# Editing a nanobody against a colicin E3-like ribonuclease

The target is a colicin E3-like ribonuclease domain-containing protein from Carbonactinospora thermoautotrophica, possibly a single domain of it. The site spans strands and neighbouring loops, mixing hydrophobic patches with charged side chains.

Target sequence: MVAFGQKGDQARPKRKPKKPQQERVWNCSPGESDVWQDLKPYKRGWKTDGRGNFYQWDYRHNDIEMWEKRGSRLYHVGSVDPENGDLYKGPKHKPMRLPW

Starting nanobody: QVQLVESGGGLVQPGGSLRLSCAASGITSDFYPMGWYRQAPGKQRELVARSVGDDYTDYADSVKGRFTISRDNDKSTVYLQMNSLKPEDTAVYYCNILLRRNVLKPASESWGQGTQVTVSS

Backbone model:
Amino acid sequence: MVAFGQKGDQARPKRKPKKPQQERVWNCSPGESDVWQDLKPYKRGWKTDGRGNFYQWDYRHNDIEMWEKRGSRLYHVGSVDPENGDLYKGPKHKPMRLPW
Amino acid sequence: QVQLVESGGGLVQPGGSLRLSCAASGITSDFYPMGWYRQAPGKQRELVARSVGDDYTDYADSVKGRFTISRDNDKSTVYLQMNSLKPEDTAVYYCNILLRRNVLKPASESWGQGTQVTVSS
Repeated sequence: MVAFGQKGDQARPKRKPKKPQQERVWNCSPGESDVWQDLKPYKRGWKTDGRGNFYQWDYRHNDIEMWEKRGSRLYHVGSVDPENGDLYKGPKHKPMRLPW
Repeated sequence: QVQLVESGGGLVQPGGSLRLSCAASGITSDFYPMGWYRQAPGKQRELVARSVGDDYTDYADSVKGRFTISRDNDKSTVYLQMNSLKPEDTAVYYCNILLRRNVLKPASESWGQGTQVTVSS
């Protein structure tokens, strides 16, 4: 089965099973994250790095969600370690229209 | 240090098929975007297909329905199945990976050396 940019209703994953990924919850608030604090404020609570990437704080995991703007859409890049800035998880969200 | 090695290019008649492969080495994560670009003589390099994570793919309008990108994360390899080839598909095809390791540093890209695809009667 071939995966497309939009998830199809008929598609069940037909790829090799992946090892279950444990959810990490960081002990970190936005105010405690130098990474988050160093990002530039943007619109509607988003932040940016000035390089075409946009960020939201994820209160469920207390990490940072990174998105890349491509034309009129944002594409999820992954999750960012709020303590050191490493991209430590890959994309898990569908692309979305610009929310501003 | 990341290296990309393309293979599978060649000469084919219109309507034919080719399968390109790109093996990546020097990476330890399977979630970086990988994809294919192409450049015909006198034209700018253009995106053909990109695989992002497990579930998302992106295709140029000119190849939708004819080309399929797929990924074997166990082999760190991305494939491009090209069906119903047209003379307009003639180009050097390049594999690309976008490395975003830390948000405080610029992302970097690595490119393969390219593989020629020629569609000619």

Numbering runs sequentially along each chain, without an antibody scheme. All structures and binding outcomes here come from computation rather than experiment. Each variant is built from and compared with the baseline, the best design so far.

## V52→Y, R100→Y and K105→E

The binder's V52, in CDR2, rests on target P91. In CDR3, R100 lies against target M66 and V77 and forms a salt bridge with E68, while binder K105 grazes target R51. What do two tyrosines and a charge reversal do?

Prediction: Computed binding goes up sharply, and this becomes the baseline. In a shifted pose, both tyrosines hydrogen-bond to target E68. Y52 also meets target Y75, Y100 covers target M66 and V77 and bonds to N53, and E105 makes a backbone hydrogen bond with target R51. Tyrosine plausibly suits this mixed surface, but no single edit can take the credit.

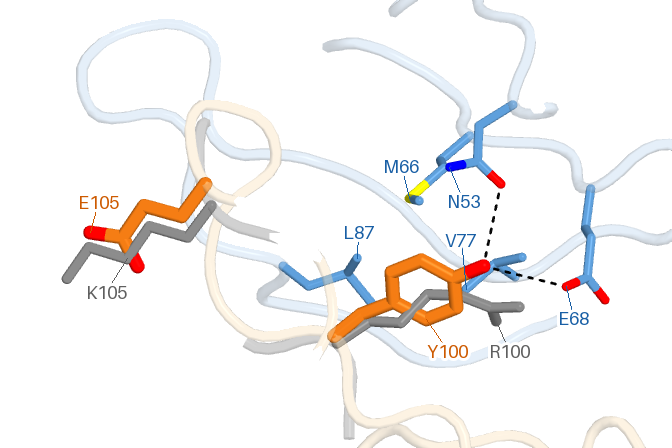
R100→Y and K105→E, with old side chains gray, new ones orange, and target residues including M66, E68 and V77 blue. The close-ups each come from a single predicted structure, whose polar contacts are dashed; the discussion ignores those that don't recur across predictions.

## R101→Y

In CDR3, the binder's R101 pairs backbone to backbone with target L87. Does its side chain matter?

Prediction: The variant ranks far lower and has no reliable pose. Tyrosine offers the same backbone groups, so that contact does not explain the loss.

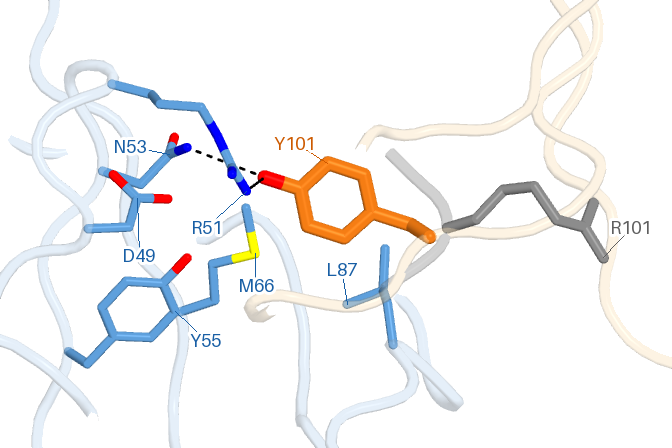
R101→Y near target D49, R51 and L87.

## R50→Y

The binder's R50, in CDR2, forms a salt bridge with target E68 but presses against the target's similarly charged R70. How does a neutral ring fare?

Prediction: The edit is expected to hurt badly, and the pose becomes uncertain. The salt bridge probably outweighs any repulsion.

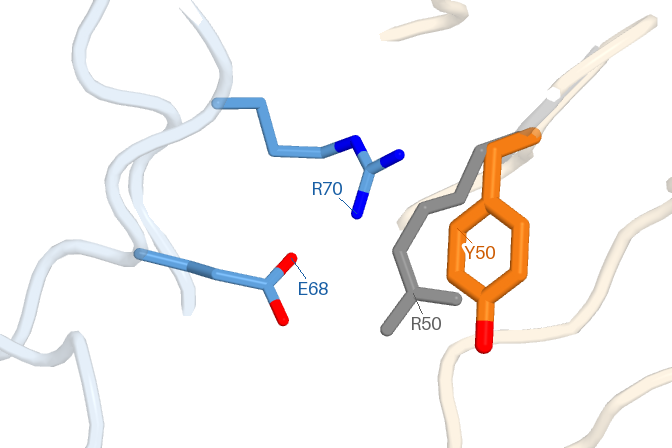
R50→Y overlaid on the baseline pose, beside target E68 and R70.

## R50→Y, Y56→L and R101→Y

Binder R50 and R101 contact target E68 and L87, respectively, while CDR2's Y56 lies along target H93, K94 and P95. What happens when all three change?

Prediction: Computed binding drops steeply, with no dependable pose. Each arginine edit is damaging alone, so the leucine's effect cannot be read.

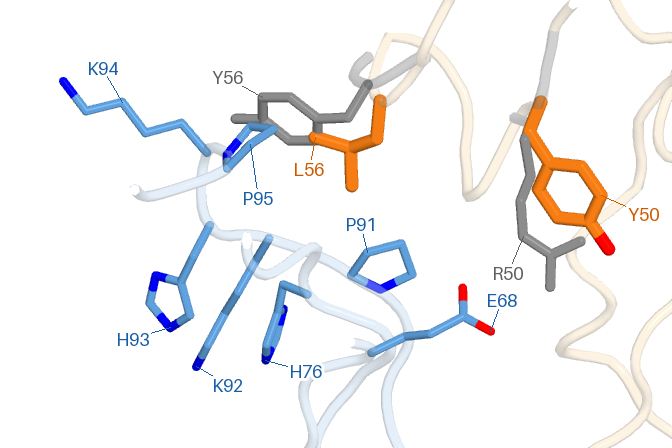
Y56→L and R50→Y on the baseline pose, with target E68, H93, K94 and P95.

## L104→I

The binder's L104, in CDR3, leans on V35 in a target helix. Can its isomer stand in?

Prediction: This variant is predicted to bind much more weakly, and its placement is unclear. Branching nearer the backbone may disturb the loop's fit.

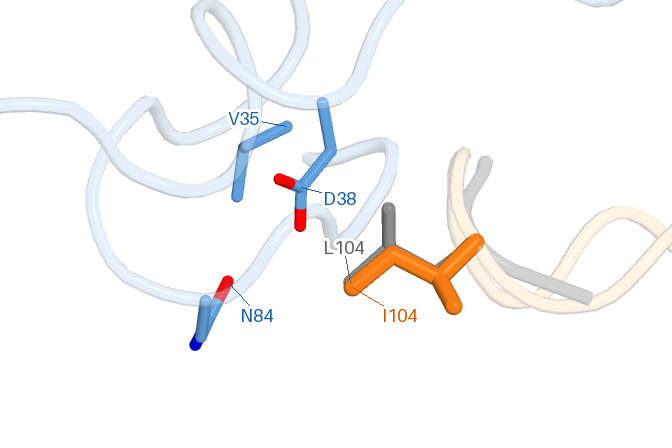
L104→I near target V35, D38 and N84.

## Y52→T

Binder Y52 hydrogen-bonds to target E68 and sits against Y75. How does a smaller hydroxyl-bearing residue compare?

Prediction: It ranks far lower, without a trustworthy pose. Threonine likely lacks both the reach and the packing surface of the ring.

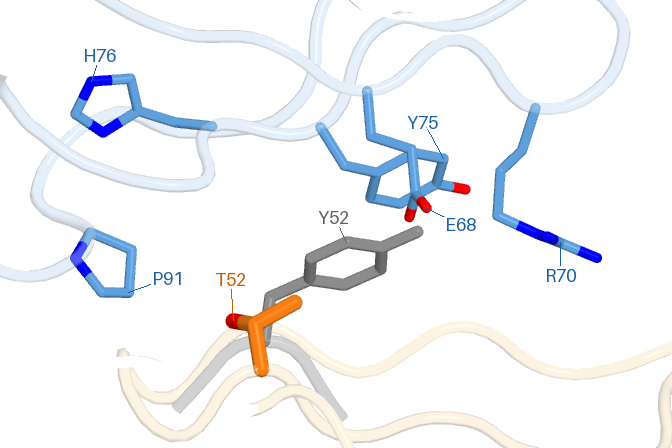
Y52→T on the baseline pose, near target E68 and Y75.

## D58→R

In CDR2, binder D58 forms a salt bridge with target R70, and both touches and hydrogen-bonds to target Y75. What follows from reversing its charge?

Prediction: Computed binding goes far down, and no clear pose emerges. Arginine presumably turns attraction to target R70 into repulsion.

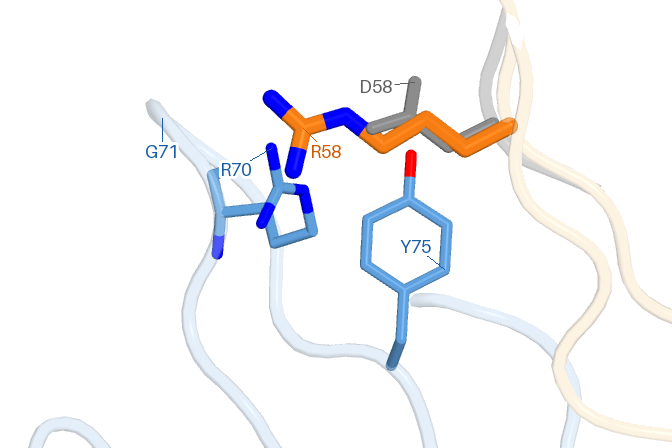
D58→R on the baseline pose, beside target R70 and Y75.

## D58→E, Y100→E and E105→D

Binder D58 engages target R70 and Y75, binder Y100 meets target N53, M66, E68 and V77, and binder E105 has a backbone bond with target R51. How does this set of acids do?

Prediction: Much weaker binding is predicted, with no settled pose. A carboxylate near target E68 may be repelled, though the edits cannot be separated.

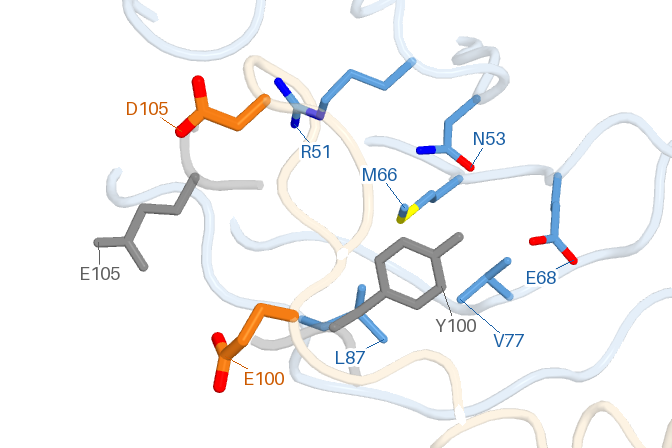
Y100→E and E105→D on the baseline pose, with target R51, M66 and E68.

## L98→Y

The binder's L98, in CDR3, only brushes target E68. What does another tyrosine do here?

Prediction: The variant ranks lower. Y98 finds no lasting target contact, and as the pose moves, binder Y52 loses its packing against target E68. The ring may crowd its neighbours.

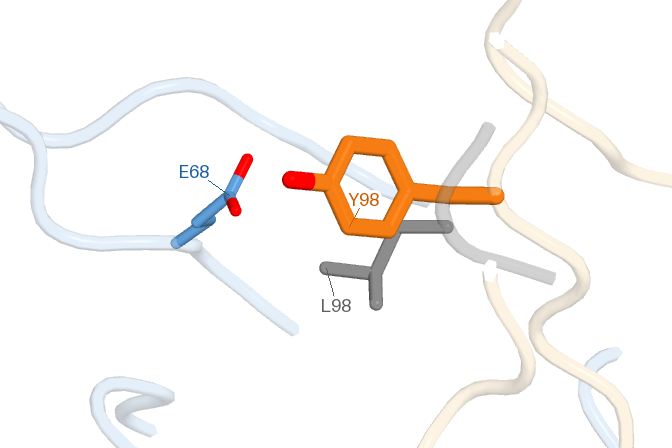
L98→Y near target E68.

## Y52→G, N102→R and V103→I

Binder Y52 contacts target E68 and Y75. In CDR3, N102 hydrogen-bonds to target N84 and D86. Its neighbour V103 nestles among target Y55, M66 and V80, with backbone bonds to R51 and G85. What comes of editing both loops?

Prediction: The combination is expected to hurt greatly, and the pose is unresolved. Losing the Y52 ring could suffice, leaving the other edits' effects unknown.

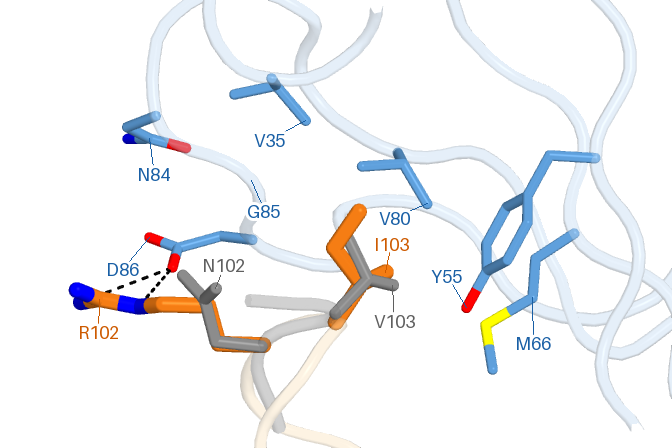
V103→I and N102→R among target Y55, M66, V80 and D86.

## F31→P

In CDR1, binder F31 lies along the target loop from L87 to G90. How does proline fare there?

Prediction: Computed binding falls a long way, with no convincing pose. Proline removes the aromatic surface and restricts the backbone, and either could be responsible.

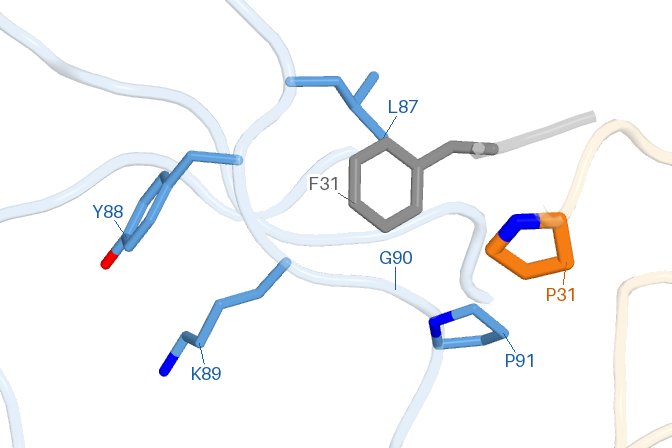
F31→P on the baseline pose, alongside target L87 through P91.

## D58→Y

Binder D58 pairs with target R70 and Y75. What if a ring replaces the acid?

Prediction: The variant is predicted to bind more weakly. The pose shifts, and Y58 merely skims target R70. As with arginine, losing the salt bridge and hydrogen bond is a likely cause.

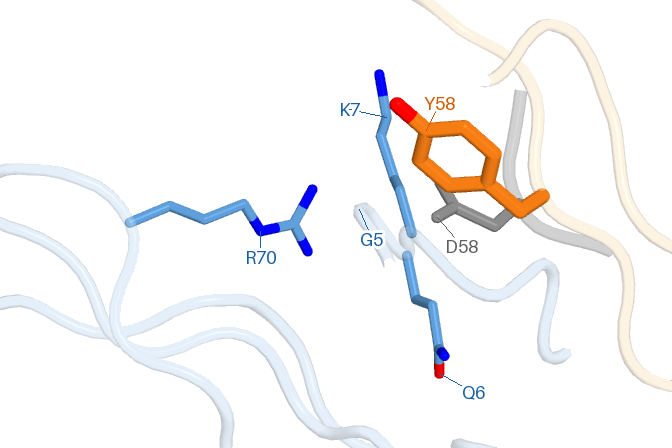
D58→Y near target Q6 and R70, with the baseline overlaid on the new pose.

## Y100→H, E105→S and P106→N

Binder Y100 bonds to target N53 and E68 and covers M66 and V77. Further along CDR3, E105 has a backbone bond with target R51, which binder P106 lightly touches. What do these polar replacements do?

Prediction: Together they rank far lower and yield no firm pose. Histidine's shorter reach or a loop loosened by losing proline might contribute, but neither is tested alone.

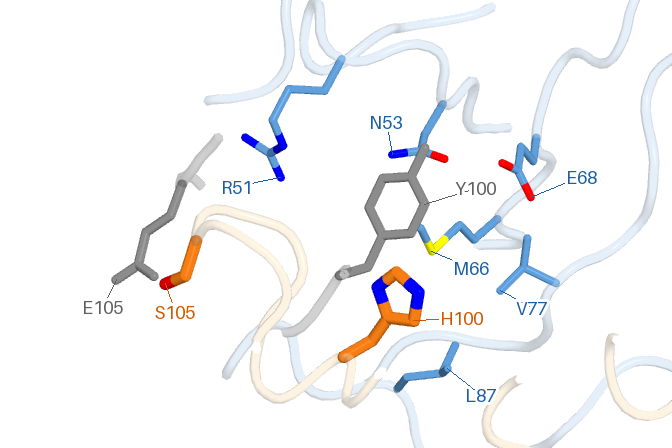
Y100→H and E105→S near target R51, N53 and E68.

## T28→I

The binder's T28, in CDR1, makes no consistent target contact. Does isoleucine change anything?

Prediction: Computed binding goes up, and the edit joins the baseline. I28 has no steady contact either, but the pose adjusts: binder Y32 meets target L87, while binder Y100 loses its bond to target N53. The benefit may be indirect, and the contacts do not settle why.

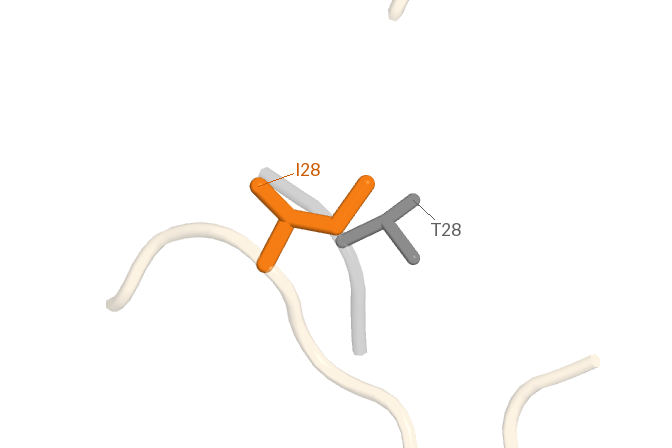
T28→I with the baseline overlaid on the new pose and no target residue near enough to draw.

## Y52→I, G53→S and Y100→R

Binder Y52 touches target E68, R70, Y75 and V77, and the adjacent G53 grazes target P91. Binder Y100 contacts target M66, E68 and V77. What happens when the original arginine returns alongside two CDR2 edits?

Prediction: Far weaker binding is expected, and the placement is uncertain. Removing both hydroxyls that bond to target E68 is a plausible reason, though no edit is isolated.

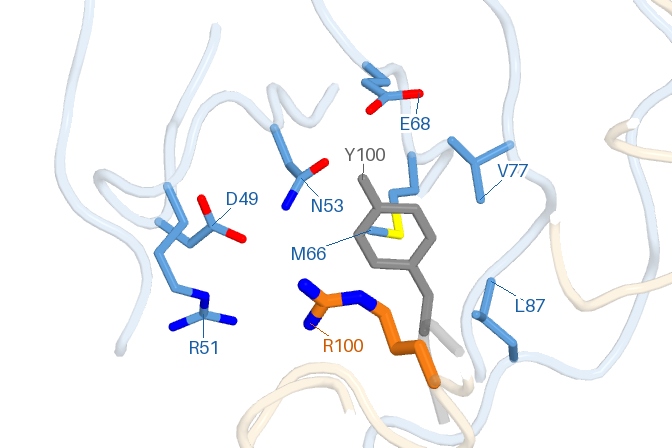
Y100→R near target M66, E68 and V77.

## D55→L

In CDR2, binder D55 scarcely reaches target K18. What does trading charge for a hydrophobic side chain do?

Prediction: The edit is expected to help and is carried forward. In a shifted pose, L55 settles against target P91, K92 and H93, and binder Y52 gains a hydrogen bond to target R70. Leucine probably suits the proline ring and the lysine's hydrocarbon stem.

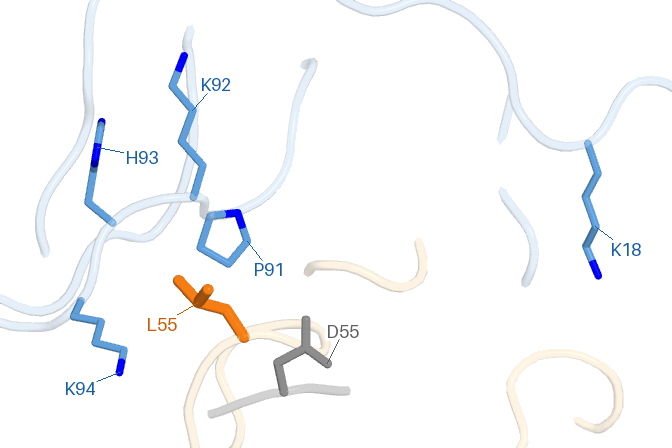
D55→L with target K18, P91, K92 and H93.

## V103→T

Binder V103 sits among target Y55, M66 and V80, with backbone bonds to R51 and G85. How does a polar residue of similar shape compare?

Prediction: Computed binding goes down sharply. T103 only brushes target V35 and G85, and the shifted binder loses the bond from its Y100 to target E68. Burying a hydroxyl in this hydrophobic patch is probably costly.

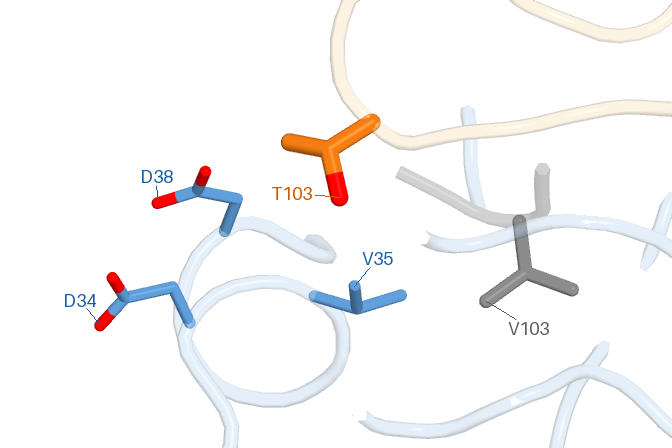
V103→T near target D34, V35 and D38, with the baseline overlaid on the new pose.

## Y56→T

Binder Y56 now rests on target Y75 and P95. Does this position need a ring?

Prediction: The variant ranks about level, so the baseline keeps tyrosine. Despite a shift in pose, T56 touches the same residues, suggesting that a smaller side chain suffices.

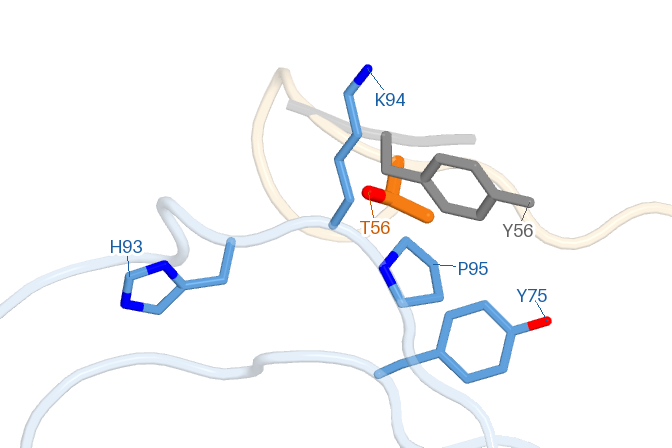
Y56→T near target Y75 and P95.

## What this target wants

The best design carries T28→I, V52→Y, D55→L, R100→Y and K105→E, and ranks far higher than the start.

Final nanobody: QVQLVESGGGLVQPGGSLRLSCAASGIISDFYPMGWYRQAPGKQRELVARSYGDLYTDYADSVKGRFTISRDNDKSTVYLQMNSLKPEDTAVYYCNILLYRNVLEPASESWGQGTQVTVSS

Its interface is confidently predicted. Here binder I28 does reach the target, packing against F4 and pairing with its backbone.

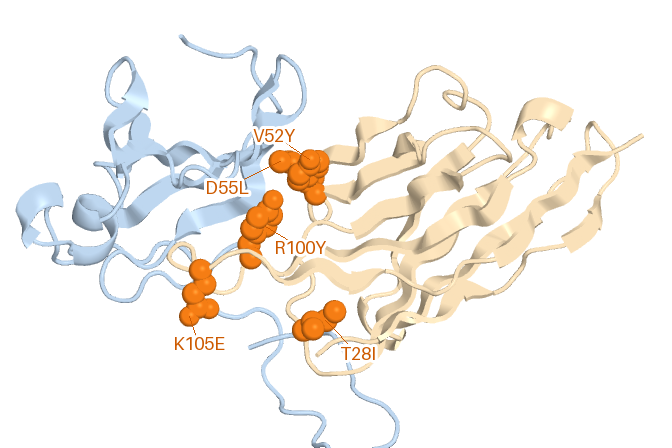
The final complex, with the target pale blue, the binder pale orange and the changed side chains as orange spheres.

The predictions favor hydrogen-bond donors around target E68: arginine at binder position 50 and tyrosines at 52 and 100, whose rings also cover target Y75, M66 and V77. Position 100 is never edited alone, so its case is less certain. Nearby, they favor aspartate at binder position 58, facing target R70 and Y75.

Nonpolar side chains are favored around this core: binder F31 and L55 along the target's L87–H93 loop, binder V103 against target Y55, M66 and V80, and binder I28 and L104 at the edges. Binder position 56 accepts tyrosine or threonine.

The predictions argue against tyrosine at binder positions 50, 98 or 101, proline at 31, threonine at 52 or 103, and losing the acid at 58. Even a seemingly conservative CDR3 edit such as L104→I can carry a large predicted cost.